The starting design is a nanobody that sits against bacterial peptide deformylase with all three CDR loops in contact. The structures and binding effects described here are computed, not measured.

Target: MGLLEIKKYPNPILREKCSSVKEITEEIKKLIKNMFETMYANDGVGLAAPQVGIKKRVIVVDVGQMPIALVNPKILKKKRKTWSMTEGCLSLPEIAVEVKRPQEVEIEGLDKYGKKVNMKVSGFLSRSLQHEIDHLDGILIIDKVGFLKKRRLIKQLMKITS

Starting nanobody: QVQLVESGGGLVQAGGSLRLSCAASGYAISFFTMGWYRQAPGKERELVAGIKRYDGSTYYADSVKGRFTISRDNAKNTVYLQMNSLKPEDTAVYYCAARMTGTVVVDYWGQGTQVTVSS

This is the structural model for those sequences.
């Protein structure tokens, strides 16, 4: 029961590179729990810690199979085949853009207990994990479009979030 | 790709009941927030009822609260709308939708089923 405030563009935390988690403390476990609750309350499928004001490399996703939390996630391999899918972001209200990404990726990280995990993922899960990992490096979906469209989207966002 | 097929529409007298079904294929309905929408001639499509994917909680338009019930059967990959105490103003084409928002944005829609409530 810990709903966190979702930080909205142009909040500067959304552009920062997040720090690695050194230890899975009780604070980190509570963050993960609160991130899931916040994600679900907003009917989302993924959330990254900077979106809730925390500069740590923590992400959560749940695309309808099982909830997944990753600490210090890293993409190890990207399959050559790509696909386009419409993406949104809880930190970019009313923005939806078509984004081209690798269809399948191999990801490693720590689970919420600190256990090493390695997973090869595709579909909605692959898409969501790649999106949330971008957040950890300050990369937003508005960076994935051409200059004119990005400028229009930013103008739209400033009207919504000002 | 998700395909959604609505059934159970028809002509019914005011005060009557209908049960709409939405059979899904391609993906399990547990991936989506499932909803029923309706559109009367000359009007915009409006939400009728929804059921959230992660906890199964339901929500309704004020105009149908207490009369309509949304439910799902994950084993049959089907969503239902039980419509009781029907009124002429419930006359519309009813659409099933499978929606995902946030990081991934998808909207899948059925072709619709006609519900006509006569006085």

Numbering is sequential along each chain, with no antibody scheme. CDR3 reaches furthest across the target: G102, T103 and V105 make backbone hydrogen bonds with target G88 and T86, while M100 and V104 cover target V45 and F124. CDR1's aromatics also meet F124, and in CDR2, R53 forms a salt bridge with target D62. This is our first template, the design that receives the next mutations.

What does T33N do, at a CDR1 position that only grazes target D43? It comes out ahead in the prediction and becomes the template. Asparagine makes the same faint contact, so the interface offers no clear explanation.

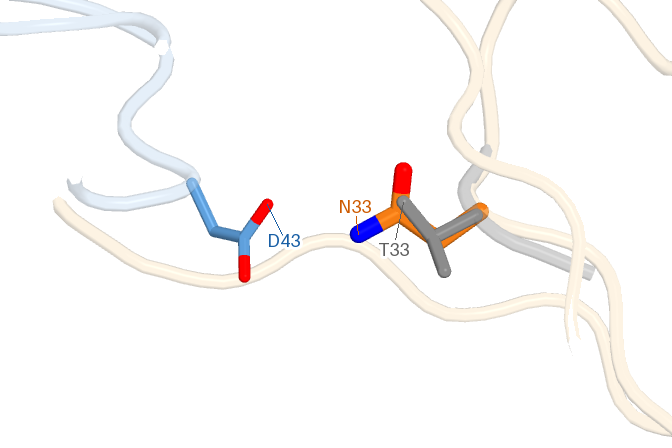
T33N beside target D43, with the old side chain gray, the new one orange and the target blue. Each close-up shows one of several predicted models, with close polar atoms joined by dashes; the discussion ignores those that don't recur across predictions.

How do S30A, Y54H, T101S and T103L fare together? S30 brushes target G64, Y54 rests on target Y40, T101 hydrogen-bonds to target D43's backbone, and T103 to target G88 and E132. Predicted affinity falls sharply. A30 and H54 pack against G64 and Y40, but S101 loses its bond and L103 keeps only the backbone one. Putting leucine against a charged glutamate may be part of the cost.

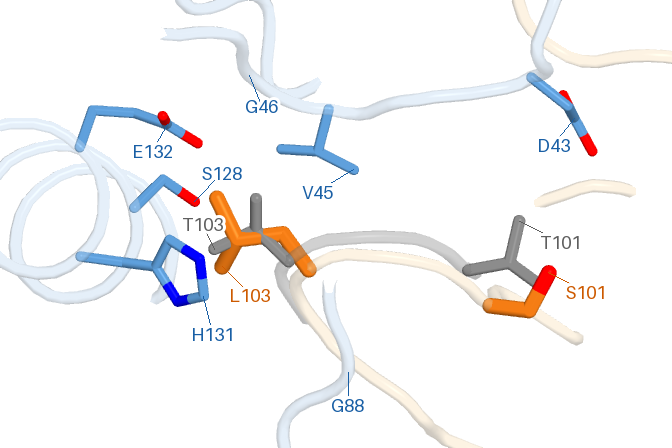
T103L and T101S near target D43, H131 and E132.

What about Y54V with Y108F, where the tyrosines lie against target Y40 and just reach target F124, respectively? Predicted binding is essentially unchanged, and the template stays. Valine still meets Y40 while F108 has no lasting contact, suggesting neither tyrosine is essential here.

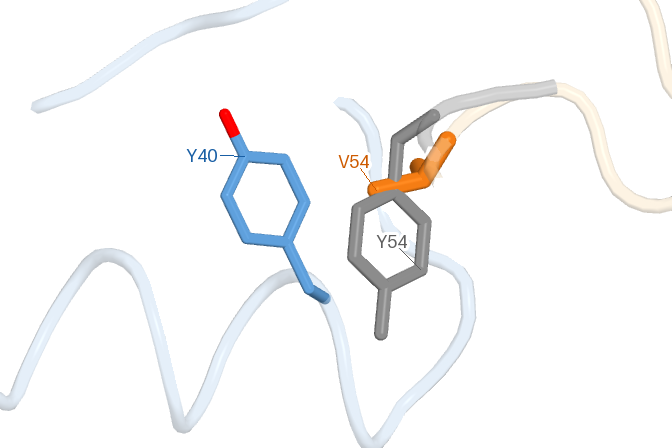
Y54V next to target Y40.

Can CDR3 take G102L, T103I, V104W and V105T? This stretch bonds to the target backbone at G88 and T86, with V104 nestled among target V45, M85, F124 and R127. The design is predicted to bind far worse. No reliable pose emerges, perhaps because the added bulk crowds a closely fitted loop.

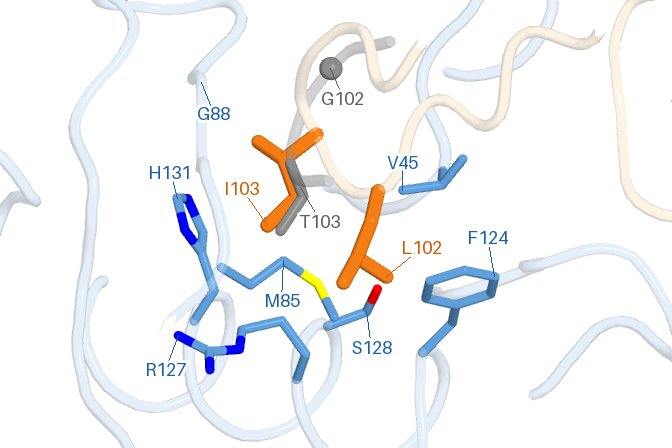
T103I and G102L laid onto the template's pose, near target G88, S128 and H131.

What happens with A28G, K52R, T103S and V104P? A28 makes no regular contact, K52 pairs with target D43, T103 bonds to target G88 and E132, and V104 occupies its largely hydrophobic patch. The set is predicted to weaken binding. R52 gives up the salt bridge, P104 loses target V45, and S103 bonds instead to target E87, H131 and S128. Proline may reshape the loop, though no single mutation can be blamed.

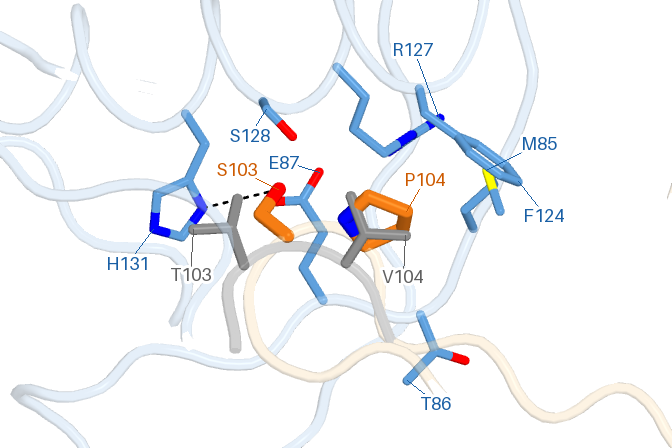
T103S and V104P near target E87, F124 and H131.

How about T101I and V104I, replacing residues that bond to target D43 and pack around target V45 and F124? They come out behind in the prediction. I101 loses the hydrogen bond, and I104, although larger than valine, no longer contacts V45. Fit seems to matter more than added hydrophobic surface.

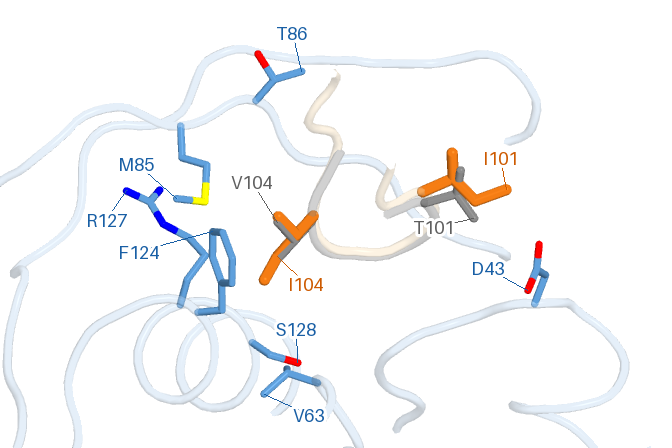
V104I and T101I near target D43, F124 and R127.

What follows from F31A and T103S? F31 leans on target Q65 and F124, while T103 sits against target S128 and H131 and bonds to G88 and E132. Predicted affinity rises, and both mutations join the template. A31 meets target G64, and S103 hydrogen-bonds to S128 and E132. Y27 and T101 also gain bonds to the target backbone, at V63 and V45. Smaller side chains may let the loops settle closer, though serine also featured in the losing proline design.

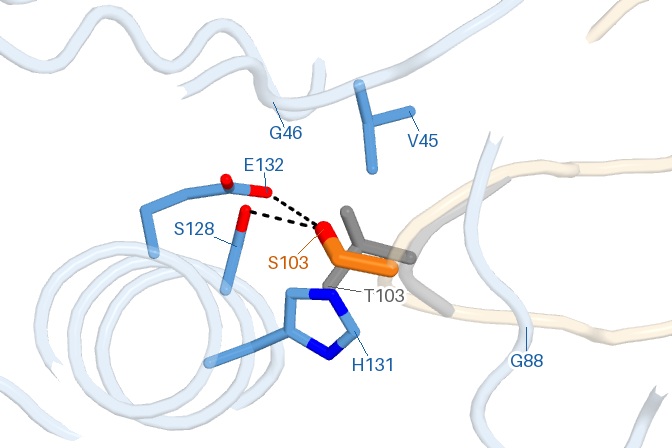
T103S among target S128, H131 and E132.

What does R53N do alone, given arginine's salt bridge to target D62 and its backbone bonds to target G44 and D62? It is predicted to bind worse. The shorter, neutral asparagine finds no stable partner, probably leaving D62 without a countercharge.

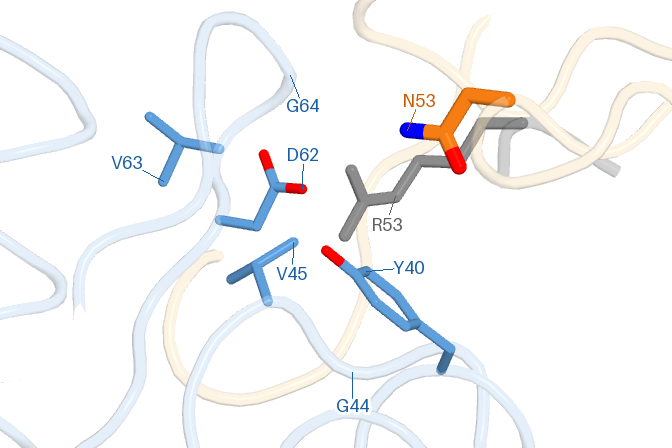
R53N near target G44 and D62.

And if R53N comes with Y54W, S103N and V106Y? Besides R53's links to target D62, this involves Y54 on target Y40, S103 bonded to target S128 and E132, and V106 on target F124. The design falls far behind in the prediction. Its pose is too uncertain to read, but losing the salt bridge while enlarging three side chains is a plausible cause.

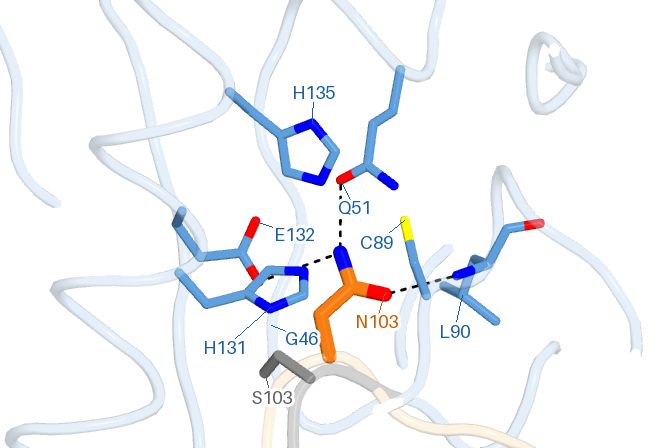
S103N near target H131, E132 and H135.

What about just R53N and Y54W, the neighbors facing target D62 and Y40? The pair is predicted to weaken binding greatly. W54 still packs on Y40, but N53 has no partner, and CDR3 loses hydrogen bonds to target V45 and E132. The disturbance appears to spread beyond CDR2.

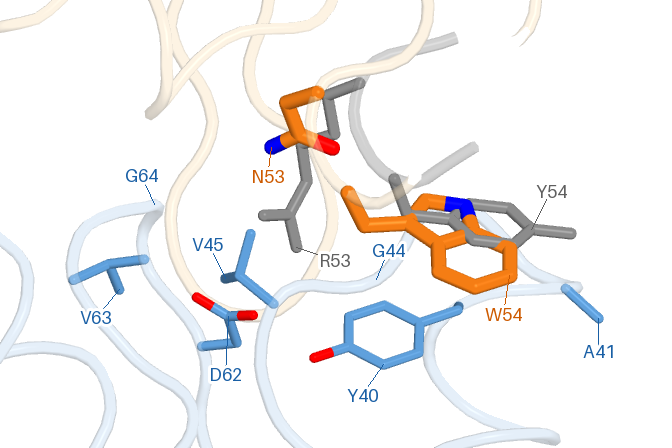
R53N and Y54W near target Y40, G44 and D62.

How does Y54W behave alone, replacing the tyrosine against target Y40? Predicted affinity holds about level, so the template stays. Tryptophan keeps the packing and adds a bond to Y40's backbone. It seems harmless while R53 is present.

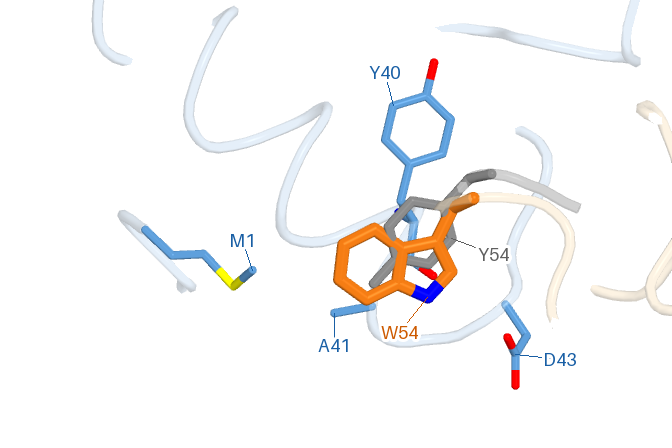
Y54W beside target Y40.

What if A28G and S30R accompany R53N and Y54W? A28 has no steady partner, S30 skims target G64, R53 holds target D62, and Y54 lies on target Y40. This design is predicted to bind better, and all four mutations enter the template. R30 now makes the D62 salt bridge and bonds to G64's backbone. N53 bonds to the backbone of target D43, while W54 spreads across target Y40, D43 and D62 and bonds to G44. T101 loses its bonds. The likely lesson is that CDR1 can supply the charge CDR2 gave up, although G28's contribution is not separated out.

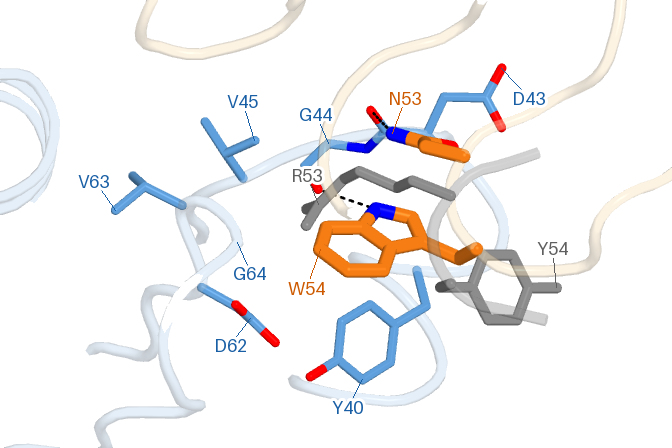
Y54W and R53N near target Y40, D43, G44 and D62.

Where do R30H and W54N lead, at the two residues that now meet target D62? Predicted affinity drops steeply. H30 merely packs on target G64, N54 retreats to target Y40, and N53 loses its bond to target D43. Histidine is shorter than arginine and mostly neutral, so the missing countercharge is again a likely factor.

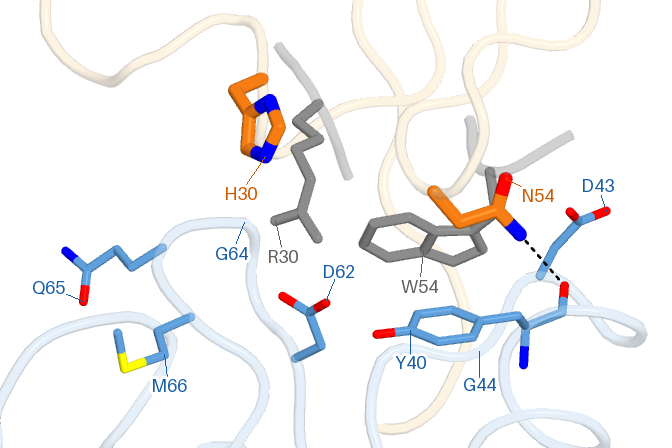
W54N and R30H near target Y40, D62 and G64.

How do A31T, N53D, S103K and V104L play out? A31 touches target V63, N53 bonds to target D43, S103 bonds to target S128, and V104 packs around target V45 and F124. They come out far behind in the prediction, with no dependable pose. Aspartate beside the acidic D43 and a long lysine in serine's small space are both suspects.

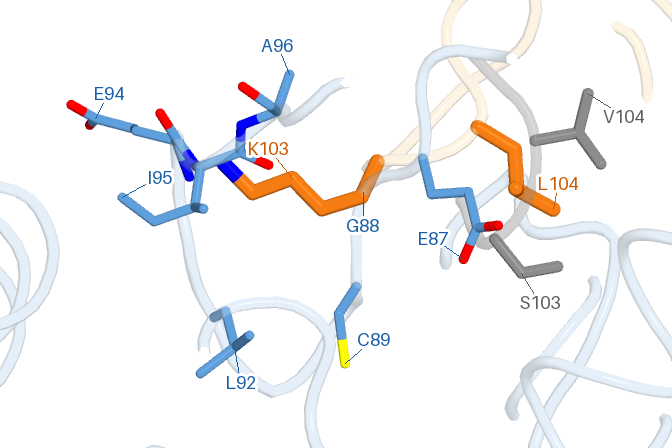
S103K and V104L laid onto the template's pose, near target E87, G88 and C89.

What of Y27F and N33F? Y27 bonds to target V63's backbone and packs on target F124, while N33 lightly touches target D43. Together they are predicted to bind much worse. Neither phenylalanine keeps a contact, and R30, N53 and W54 each lose a bond to the target backbone. Removing the tyrosine hydroxyl or adding bulk at 33 could unsettle both loops.

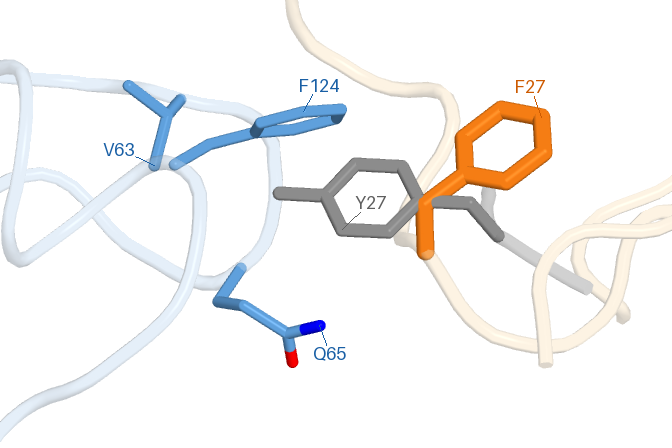
Y27F near target V63, Q65 and F124.

Does F32L matter, when F32 only skims target F124? It is predicted to weaken binding severely. Leucine loses that touch, and K52 and V104 lose packing on target D43 and V45. So little direct contact hardly explains the drop, and the ring may instead support the nanobody's own loops.

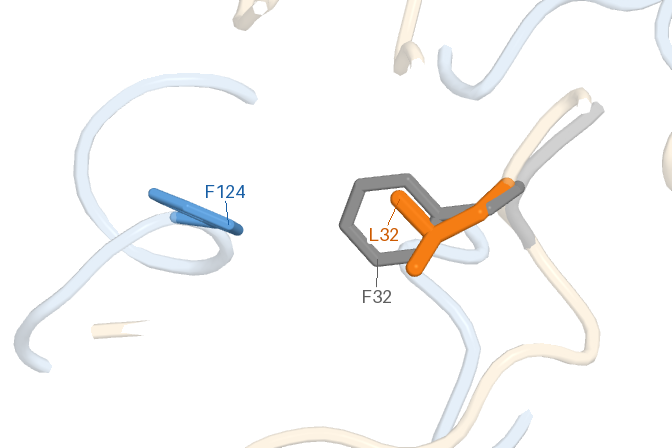
F32L beside target F124.

The best design overall carries A28G, S30R, F31A, T33N, R53N, Y54W and T103S. It is predicted to bind far better than the start, with a confidently modelled interface.

Final nanobody: QVQLVESGGGLVQAGGSLRLSCAASGYGIRAFNMGWYRQAPGKERELVAGIKNWDGSTYYADSVKGRFTISRDNAKNTVYLQMNSLKPEDTAVYYCAARMTGSVVVDYWGQGTQVTVSS

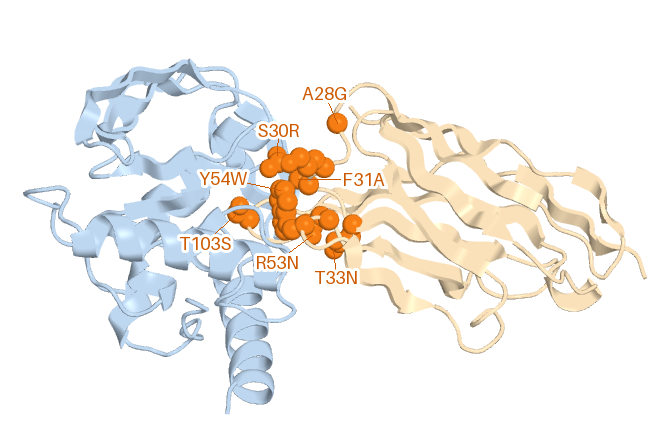
The final complex, with the target pale blue, the nanobody pale orange and the mutated side chains as orange spheres.

For this target, the predictions favor an arginine that reaches target D62, from binder position 53 or, as in the best design, position 30. With R30 in place, N53 and a broad W54 cover the target's Y40 to G44 stretch, while K52 pairs with target D43. In CDR3, they favor G102 and V105 bonding to the target backbone, a small polar residue at 103 near target S128 and H131, and valine at 104 alongside M100 on target V45 and F124. CDR1 does best with Y27 and F32 kept, a small A31 and N33. They disfavor leaving D62 without a positive partner, adding bulk at the CDR3 tip, and assuming that a residue with little target contact is free to change.